The target is the RT0821/Lpp0805 family surface protein from Variovorax.

Target sequence: MLTGSLAGAAPGSVAARAMDDSDRRHAASALEASPDGQASAWRNRETGDSFVFTPTRSFDQRGARCRDFRLEVTVGERPDSIGGSACRQADGAWRISG

Starting binder sequence: SMAELRAMIKEIKRLLKKFDEGELEVPEYLELQMILRRAKRLAEELKTEEAKKELERLQKEDEELKKRIKAEAAAQ

All structures and effects on binding described here are computed predictions, not measurements.

The first trial changes binder tyrosine 29 to valine and glutamine 76 to arginine. Tyr29, in helix 2, rests against target Phe69, Ile82 and Ile96 and hydrogen-bonds to the Gly83 backbone, while the terminal Gln76 touches target Gln61. Against the incumbent, here the starting design, the pair is predicted to lose heavily on binding. The variant cannot be placed reliably, perhaps because valine is too short to cover the ring's hydrophobic patch.

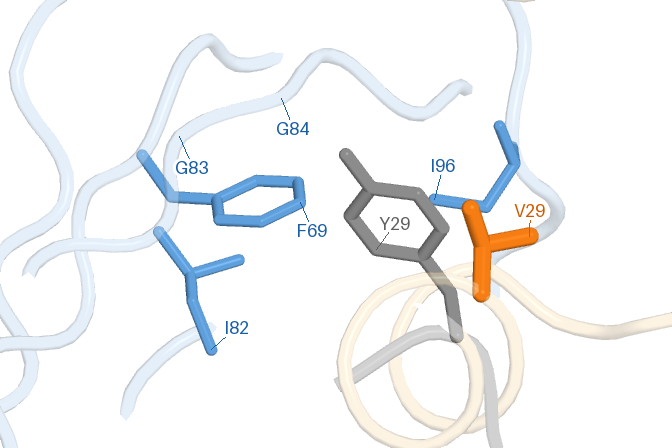
Tyrosine 29 (gray) to valine (orange) is overlaid on the earlier pose, with target Phe69, Ile82 and Ile96 in blue. The close-ups each come from a single predicted structure, whose polar contacts are dashed; a bond that most other predictions lack is treated as absent in the text.

The second trial changes tyrosine 29 to phenylalanine and arginine 37 to glutamate. Arg37, also in helix 2, forms a salt bridge with target Asp80 and bonds to the Ser81 backbone. This variant is predicted to bind worse. The pose shifts, and Phe29 keeps the ring's packing without its hydrogen bond. Glu37 puts a negative charge beside target Asp80, a plausible cause, although the two replacements cannot be separated.

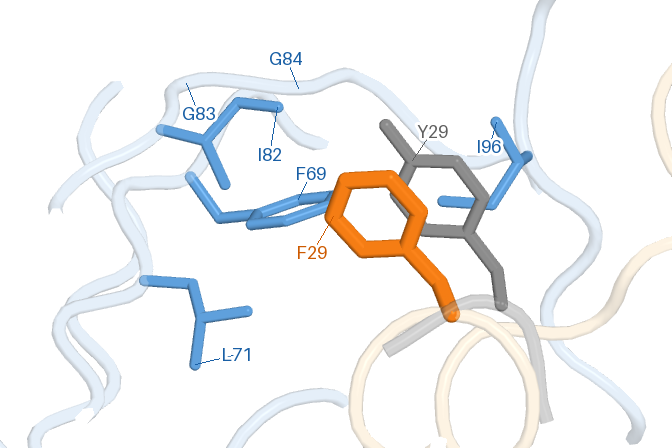
Tyrosine 29 to phenylalanine is shown beside target Phe69, Ile82, Gly83 and Ile96.

The third trial changes leucine 30 to glutamine and glutamine 33 to methionine in helix 2. Leu30 sits among target Met19, Phe53, Leu71 and Ile82, the last of which Gln33 also touches. The predicted advantage goes to the incumbent. In a shifted pose, Gln30 retains target Met19 and Leu71, and Met33 reaches Leu71 and Ile82. Burying a polar amide among nonpolar side chains may cost more than the methionine recovers.

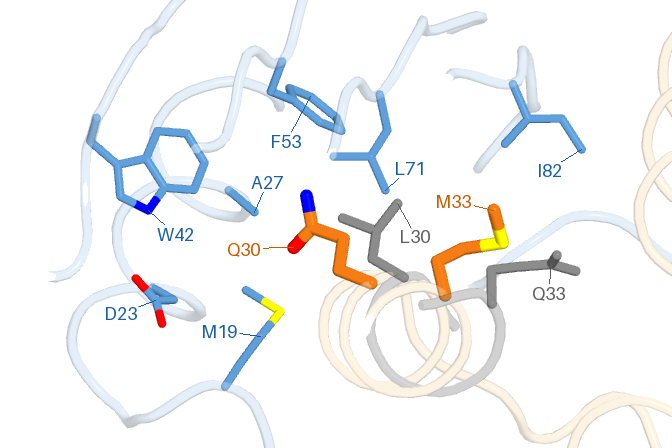
Leucine 30 to glutamine and glutamine 33 to methionine appear with target Met19, Phe53, Leu71 and Ile82.

The fourth trial changes leucine 30 to isoleucine in the same hydrophobic cluster, and methionine 8 to serine in helix 1, where Met8 grazes target Ala15 and Ala16. Against the incumbent, the pair is expected to tie, and it is not kept. Ser8 makes no lasting contact, and Ile30 holds only target Met19 and Leu71. Glutamine kept the same partners, which suggests that nonpolar character matters more here than reaching the whole cluster.

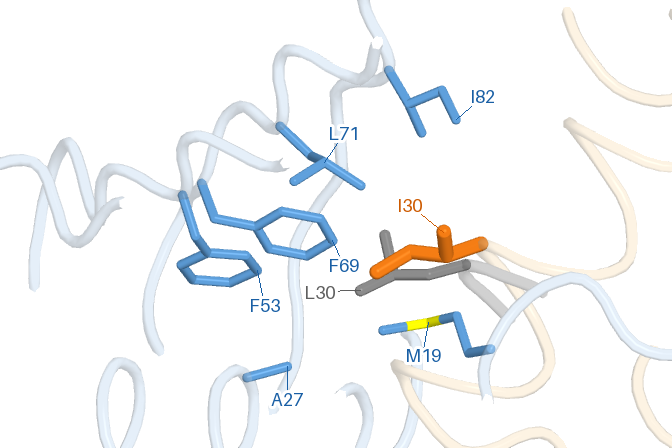
Leucine 30 to isoleucine is shown among target Met19, Phe53, Leu71 and Ile82.

The fifth trial changes glutamate 11 to tyrosine and valine 26 to histidine. Glu11, in helix 1, brushes target Ala16. Val26 begins helix 2, nestling against target Leu31, Phe69 and Trp94 and pairing with the Trp94 backbone. The modelled interface binds far worse. No dependable pose emerges, but a larger, polar ring plausibly fits badly in valine's hydrophobic pocket.

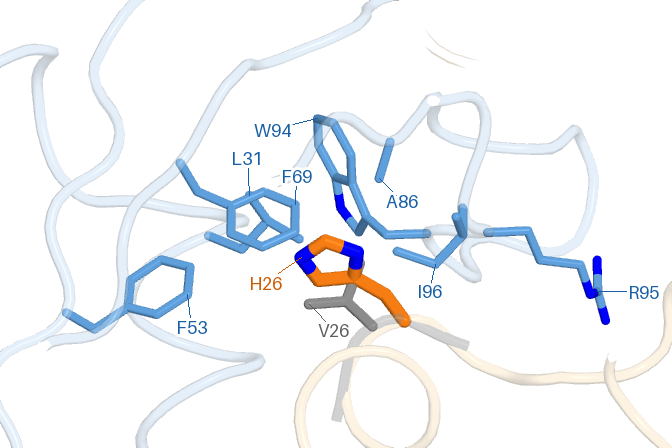
Valine 26 to histidine is overlaid on the earlier pose, near target Leu31, Phe69 and Trp94.

The sixth trial changes tyrosine 29 to methionine and isoleucine 69 to asparagine. Tyr29 covers the patch around target Ile96, and Ile69, in helix 3, leans on target Gly98. The incumbent has a large predicted advantage. The variant's placement is uncertain, and either the missing flat ring or the newly polar helix 3 contact could be responsible.

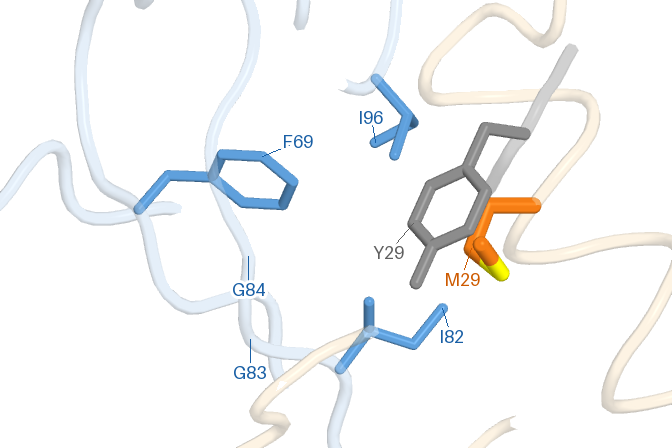
Tyrosine 29 to methionine appears with target Phe69, Ile82 and Ile96.

The seventh trial changes phenylalanine 19 to tryptophan and valine 26 to glutamate. Phe19, in helix 1, only skims target Ile96, whereas Val26 occupies the pocket beside target Trp94. Against the incumbent, the variant is predicted to lose by a wide margin. Its contacts cannot be assigned, but stripping water from a carboxylate to enter that pocket is probably costly.

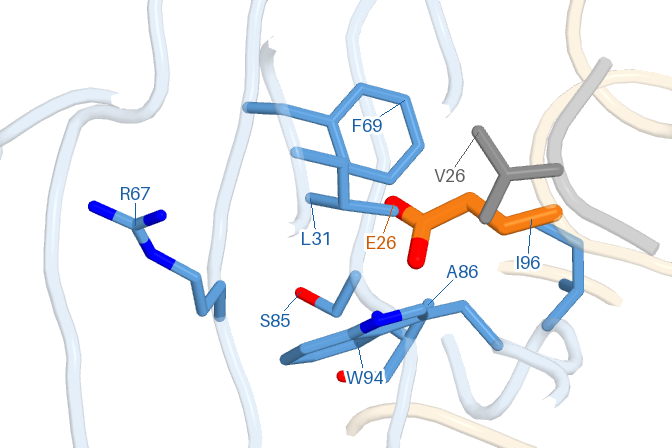
Valine 26 to glutamate is overlaid on the earlier pose, among target Leu31, Phe69 and Trp94.

The eighth trial changes leucine 15 to phenylalanine and tyrosine 29 to glutamine. Leu15, in helix 1, has no persistent target partner, while Tyr29 spans target Phe69, Ile82 and Ile96. Computed binding is far weaker for this variant, and no trustworthy pose results. An amide seems a poor substitute for the aromatic surface, though Phe15 might also disturb the binder's own packing.

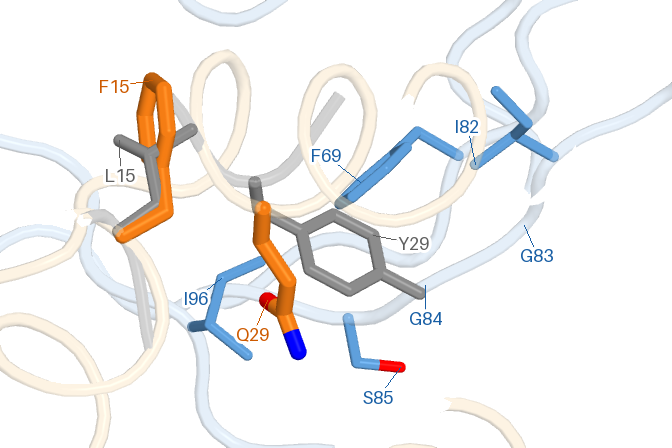
Tyrosine 29 to glutamine and leucine 15 to phenylalanine are overlaid on the earlier pose, with target Phe69, Ile82 and Ile96.

The ninth trial changes leucine 24 to tryptophan and valine 26 to glutamate. Leu24, in the loop before helix 2, pairs with the backbone of target Ile96, as Val26 does with target Trp94. The prediction strongly favors the incumbent. Both Glu26 variants lack a reliable pose, which points toward the buried charge without clearing either tryptophan.

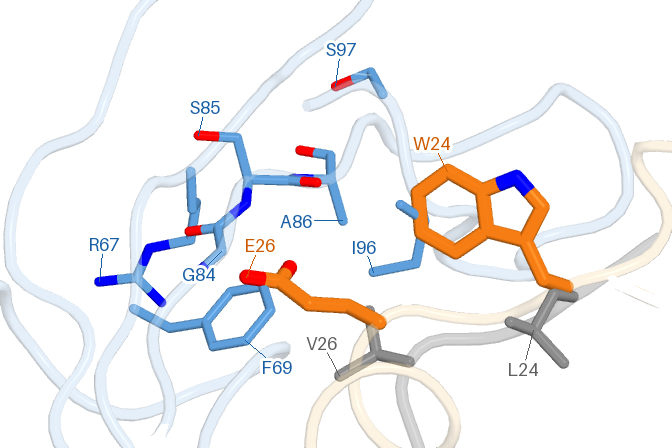
Valine 26 to glutamate and leucine 24 to tryptophan are overlaid on the earlier pose, near target Phe69, Ile96 and Ser97.

The tenth trial changes methionine 34 to tryptophan and arginine 37 to methionine. Met34, midway along helix 2, lies among target Ala18, Met19, Phe51 and Val73, and Arg37 pairs with target Asp80. The resulting interface is expected to bind far worse. Its geometry is unresolved. A rigid indole may not fit where flexible methionine does, and Met37 cannot form the salt bridge.

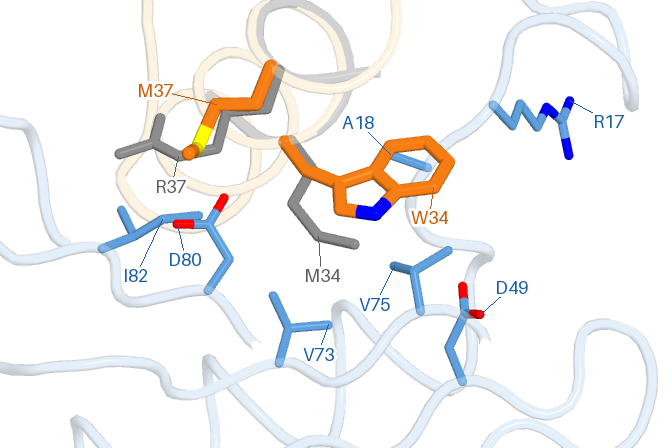
Methionine 34 to tryptophan and arginine 37 to methionine are overlaid on the earlier pose, beside target Ala18, Val73 and Asp80.

The eleventh trial changes glutamate 31 to histidine and isoleucine 35 to leucine in helix 2. Both old residues touch target Ala18, and Glu31 also bonds to its backbone, contacts Met19 and forms a salt bridge with Arg24. Against the incumbent, the pair is predicted to win and is carried forward. His31 lies along target Ala16 through Met19, bonding to the backbones of those two residues, while Leu35 stays on Ala18. The ring's broader fit may outweigh the lost salt bridge, though leucine could contribute.

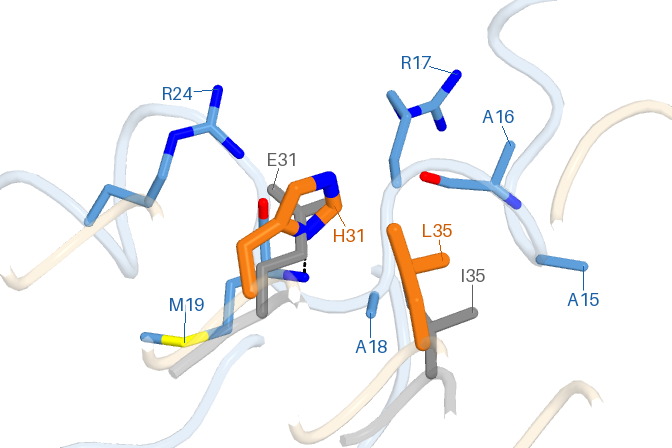
Glutamate 31 to histidine and isoleucine 35 to leucine appear with target Ala16, Ala18, Met19 and Arg24.

The twelfth trial changes arginine 38 to lysine and isoleucine 69 to leucine. Arg38, in helix 2, touches target Ala18 and pairs with Asp49, and Ile69 meets target Gly98. The predicted advantage goes to the variant, which becomes the incumbent. Those contacts survive, Lys38 adds target Val75, and binder Met34 gains target Val75 and Ile82. A slimmer cation may let the helix settle closer, but neither replacement is tested alone.

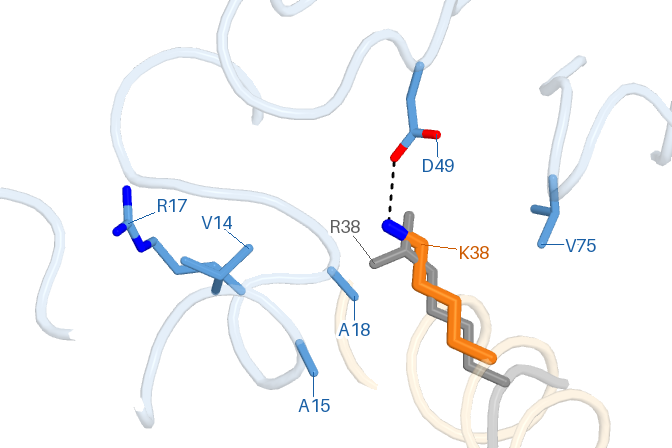
Arginine 38 to lysine is shown with target Ala18, Asp49 and Val75.

The thirteenth trial changes valine 26 to tyrosine and leucine 30 to valine, in the adjoining pockets around target Trp94 and Phe53. Against the incumbent, a heavy loss is predicted. Tyr26 keeps valine's partners and reaches target Ala27, Ala28 and Phe53, while Val30 holds only Met19 and Leu71. Binder His31 loses its bond to target Met19. Since Ile30 tolerated the same reduced packing, the bulky tyrosine may be unseating the helix despite its added contacts.

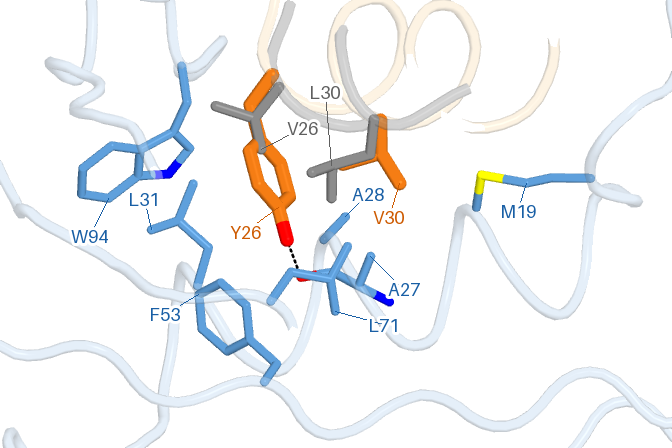
Valine 26 to tyrosine and leucine 30 to valine appear among target Met19, Ala27, Phe53 and Trp94.

The fourteenth trial changes leucine 24 to phenylalanine and glutamate 72 to lysine. Leu24 bonds to the target Ile96 backbone, and Glu72, in helix 3, scarcely reaches target Ser97 and Gly98. The modelled interface binds worse. Phe24 keeps the backbone bond but adds no packing, and Lys72 touches target Ser97. Binder Tyr29 slips from target Phe69 and Gly83, yet the contacts do not clearly explain the decline.

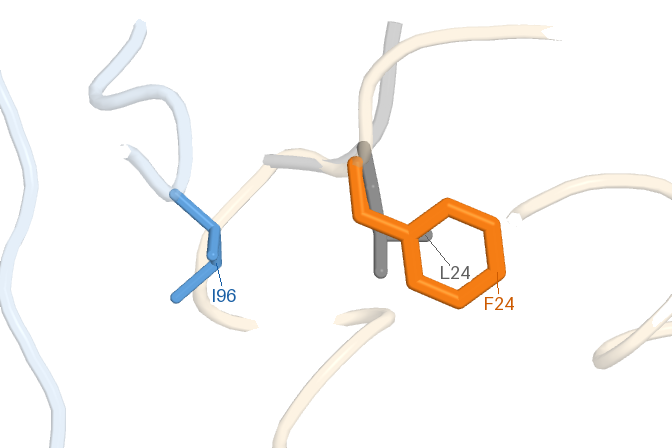
Leucine 24 to phenylalanine is shown beside target Ile96.

The fifteenth trial changes valine 26 to alanine and tyrosine 29 to isoleucine, replacing residues that share target Phe69 and Ile96. The computed advantage lies with the incumbent, and it is large. Ala26 keeps its backbone bond but no longer reaches target Leu31 or Phe69, and Ile29 has no lasting contact. The preceding loop also loses its bonds to target Arg95 and Ile96. Shrinking both side chains probably leaves this end underpacked.

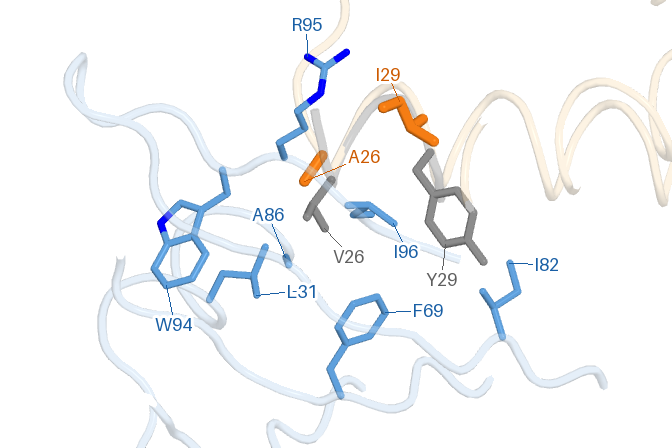
Valine 26 to alanine and tyrosine 29 to isoleucine appear with target Leu31, Phe69, Trp94 and Ile96.

The sixteenth trial changes leucine 24 to isoleucine and lysine 70 to alanine. Leu24 engages target Ile96 through its backbone alone, and Lys70, in helix 3, has no regular target partner. Against the incumbent, the pair is expected to win, and both are kept. Ile24 adds packing against Ile96, and binder Leu69 gains target Ser97, although Tyr29 gives up target Phe69, Ile82 and Gly83. A beta-branched residue may suit this strand-like pairing, while Ala70 could help by stabilizing its helix.

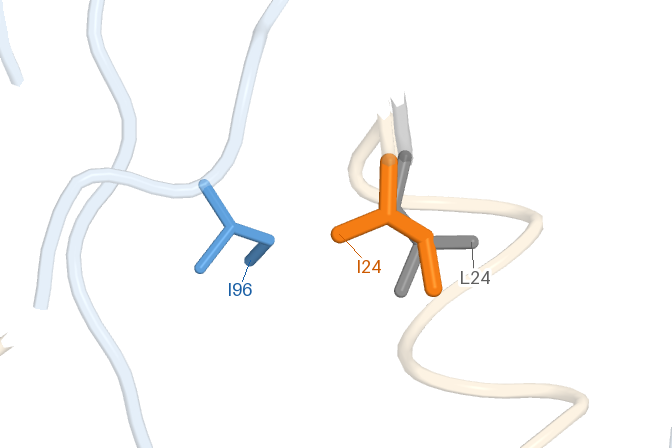
Leucine 24 to isoleucine is shown beside target Ile96.

The seventeenth trial changes isoleucine 24 to glutamate and arginine 37 to tyrosine. Ile24 lies against target Ile96, while Arg37 touches target Ile82 and pairs with Asp80. This variant is predicted to bind far worse. Glu24 retains only the backbone bond. Tyr37 touches target Val73, Val75 and Asp80 and bonds to the Arg78 backbone, which apparently does not make up for the lost salt bridge and the lost packing on Ile82 and Ile96.

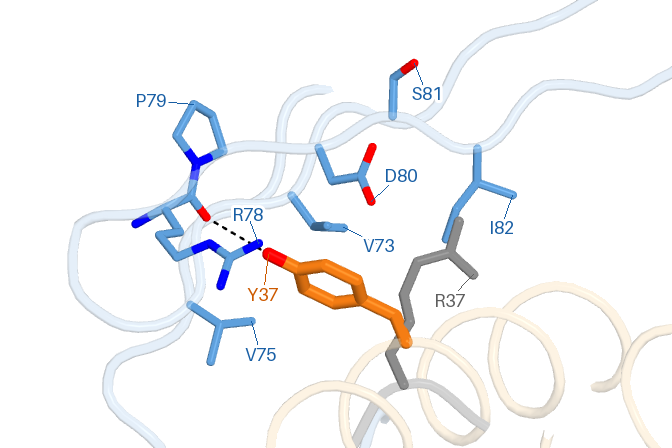
Arginine 37 to tyrosine appears with target Val73, Val75, Arg78 and Asp80.

The eighteenth trial changes glutamate 4 to aspartate and aspartate 62 to serine. Glu4, in helix 1, touches target Val14, and Asp62, in helix 3, makes no sustained target contact. The predicted result is a tie, so the incumbent stays. Asp4 still meets Val14 and Ser62 remains unengaged, consistent with both positions being peripheral.

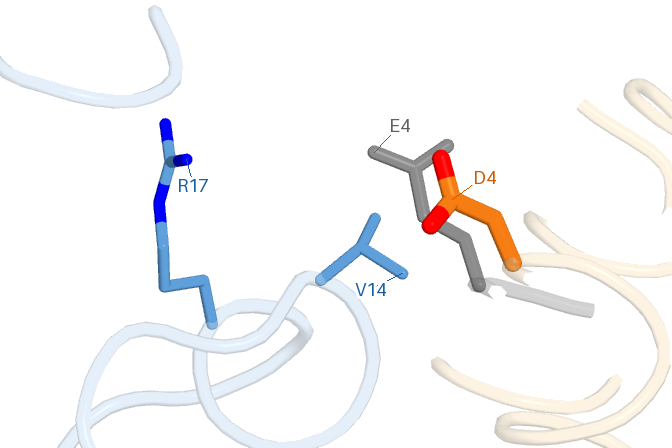
Glutamate 4 to aspartate is shown near target Val14 and Arg17.

The best design is that of the sixteenth trial, carrying the new residues Ile24, His31, Leu35, Lys38, Leu69 and Ala70. Its interface is modelled with confidence, and it is predicted to bind far better than the starting design.

Final binder sequence: SMAELRAMIKEIKRLLKKFDEGEIEVPEYLHLQMLLRKAKRLAEELKTEEAKKELERLQKEDEELKKRLAAEAAAQ

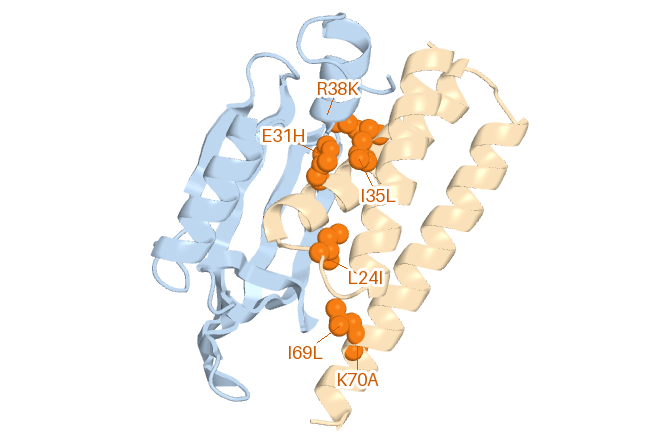
The whole final complex shows the target in pale blue and the binder in pale orange, with side chains that differ from the start as orange spheres.

The predictions favor a binder that engages this target through helix 2 and the loop before it, although paired replacements make each single-position preference an inference. Binder positions 24 and 26 pair with the backbones of target Ile96 and Trp94 and do best with beta-branched hydrophobic side chains, isoleucine and valine respectively. Tyrosine is favored at 29, apparently more for its ring than for its hydrogen bond, which the best design lacks. Leucine or isoleucine at 30 and flexible methionine at 34 cover the nonpolar surface around target Met19. Beside them, His31 with Leu35 suits the region around target Ala18, and positive charges at 37 and 38 meet target Asp80 and Asp49. At the rim, Leu69 rests on target Ser97 and Gly98.

The predictions disfavor charged, bulky or undersized residues at binder position 26, nonaromatic residues at 29, and aromatic or acidic residues at 24. They also weigh against a polar residue at 30, tryptophan at 34 and removal of the positive charge at 37. Added contacts alone do not improve predicted binding, which seems to depend on matching each site's size and charge.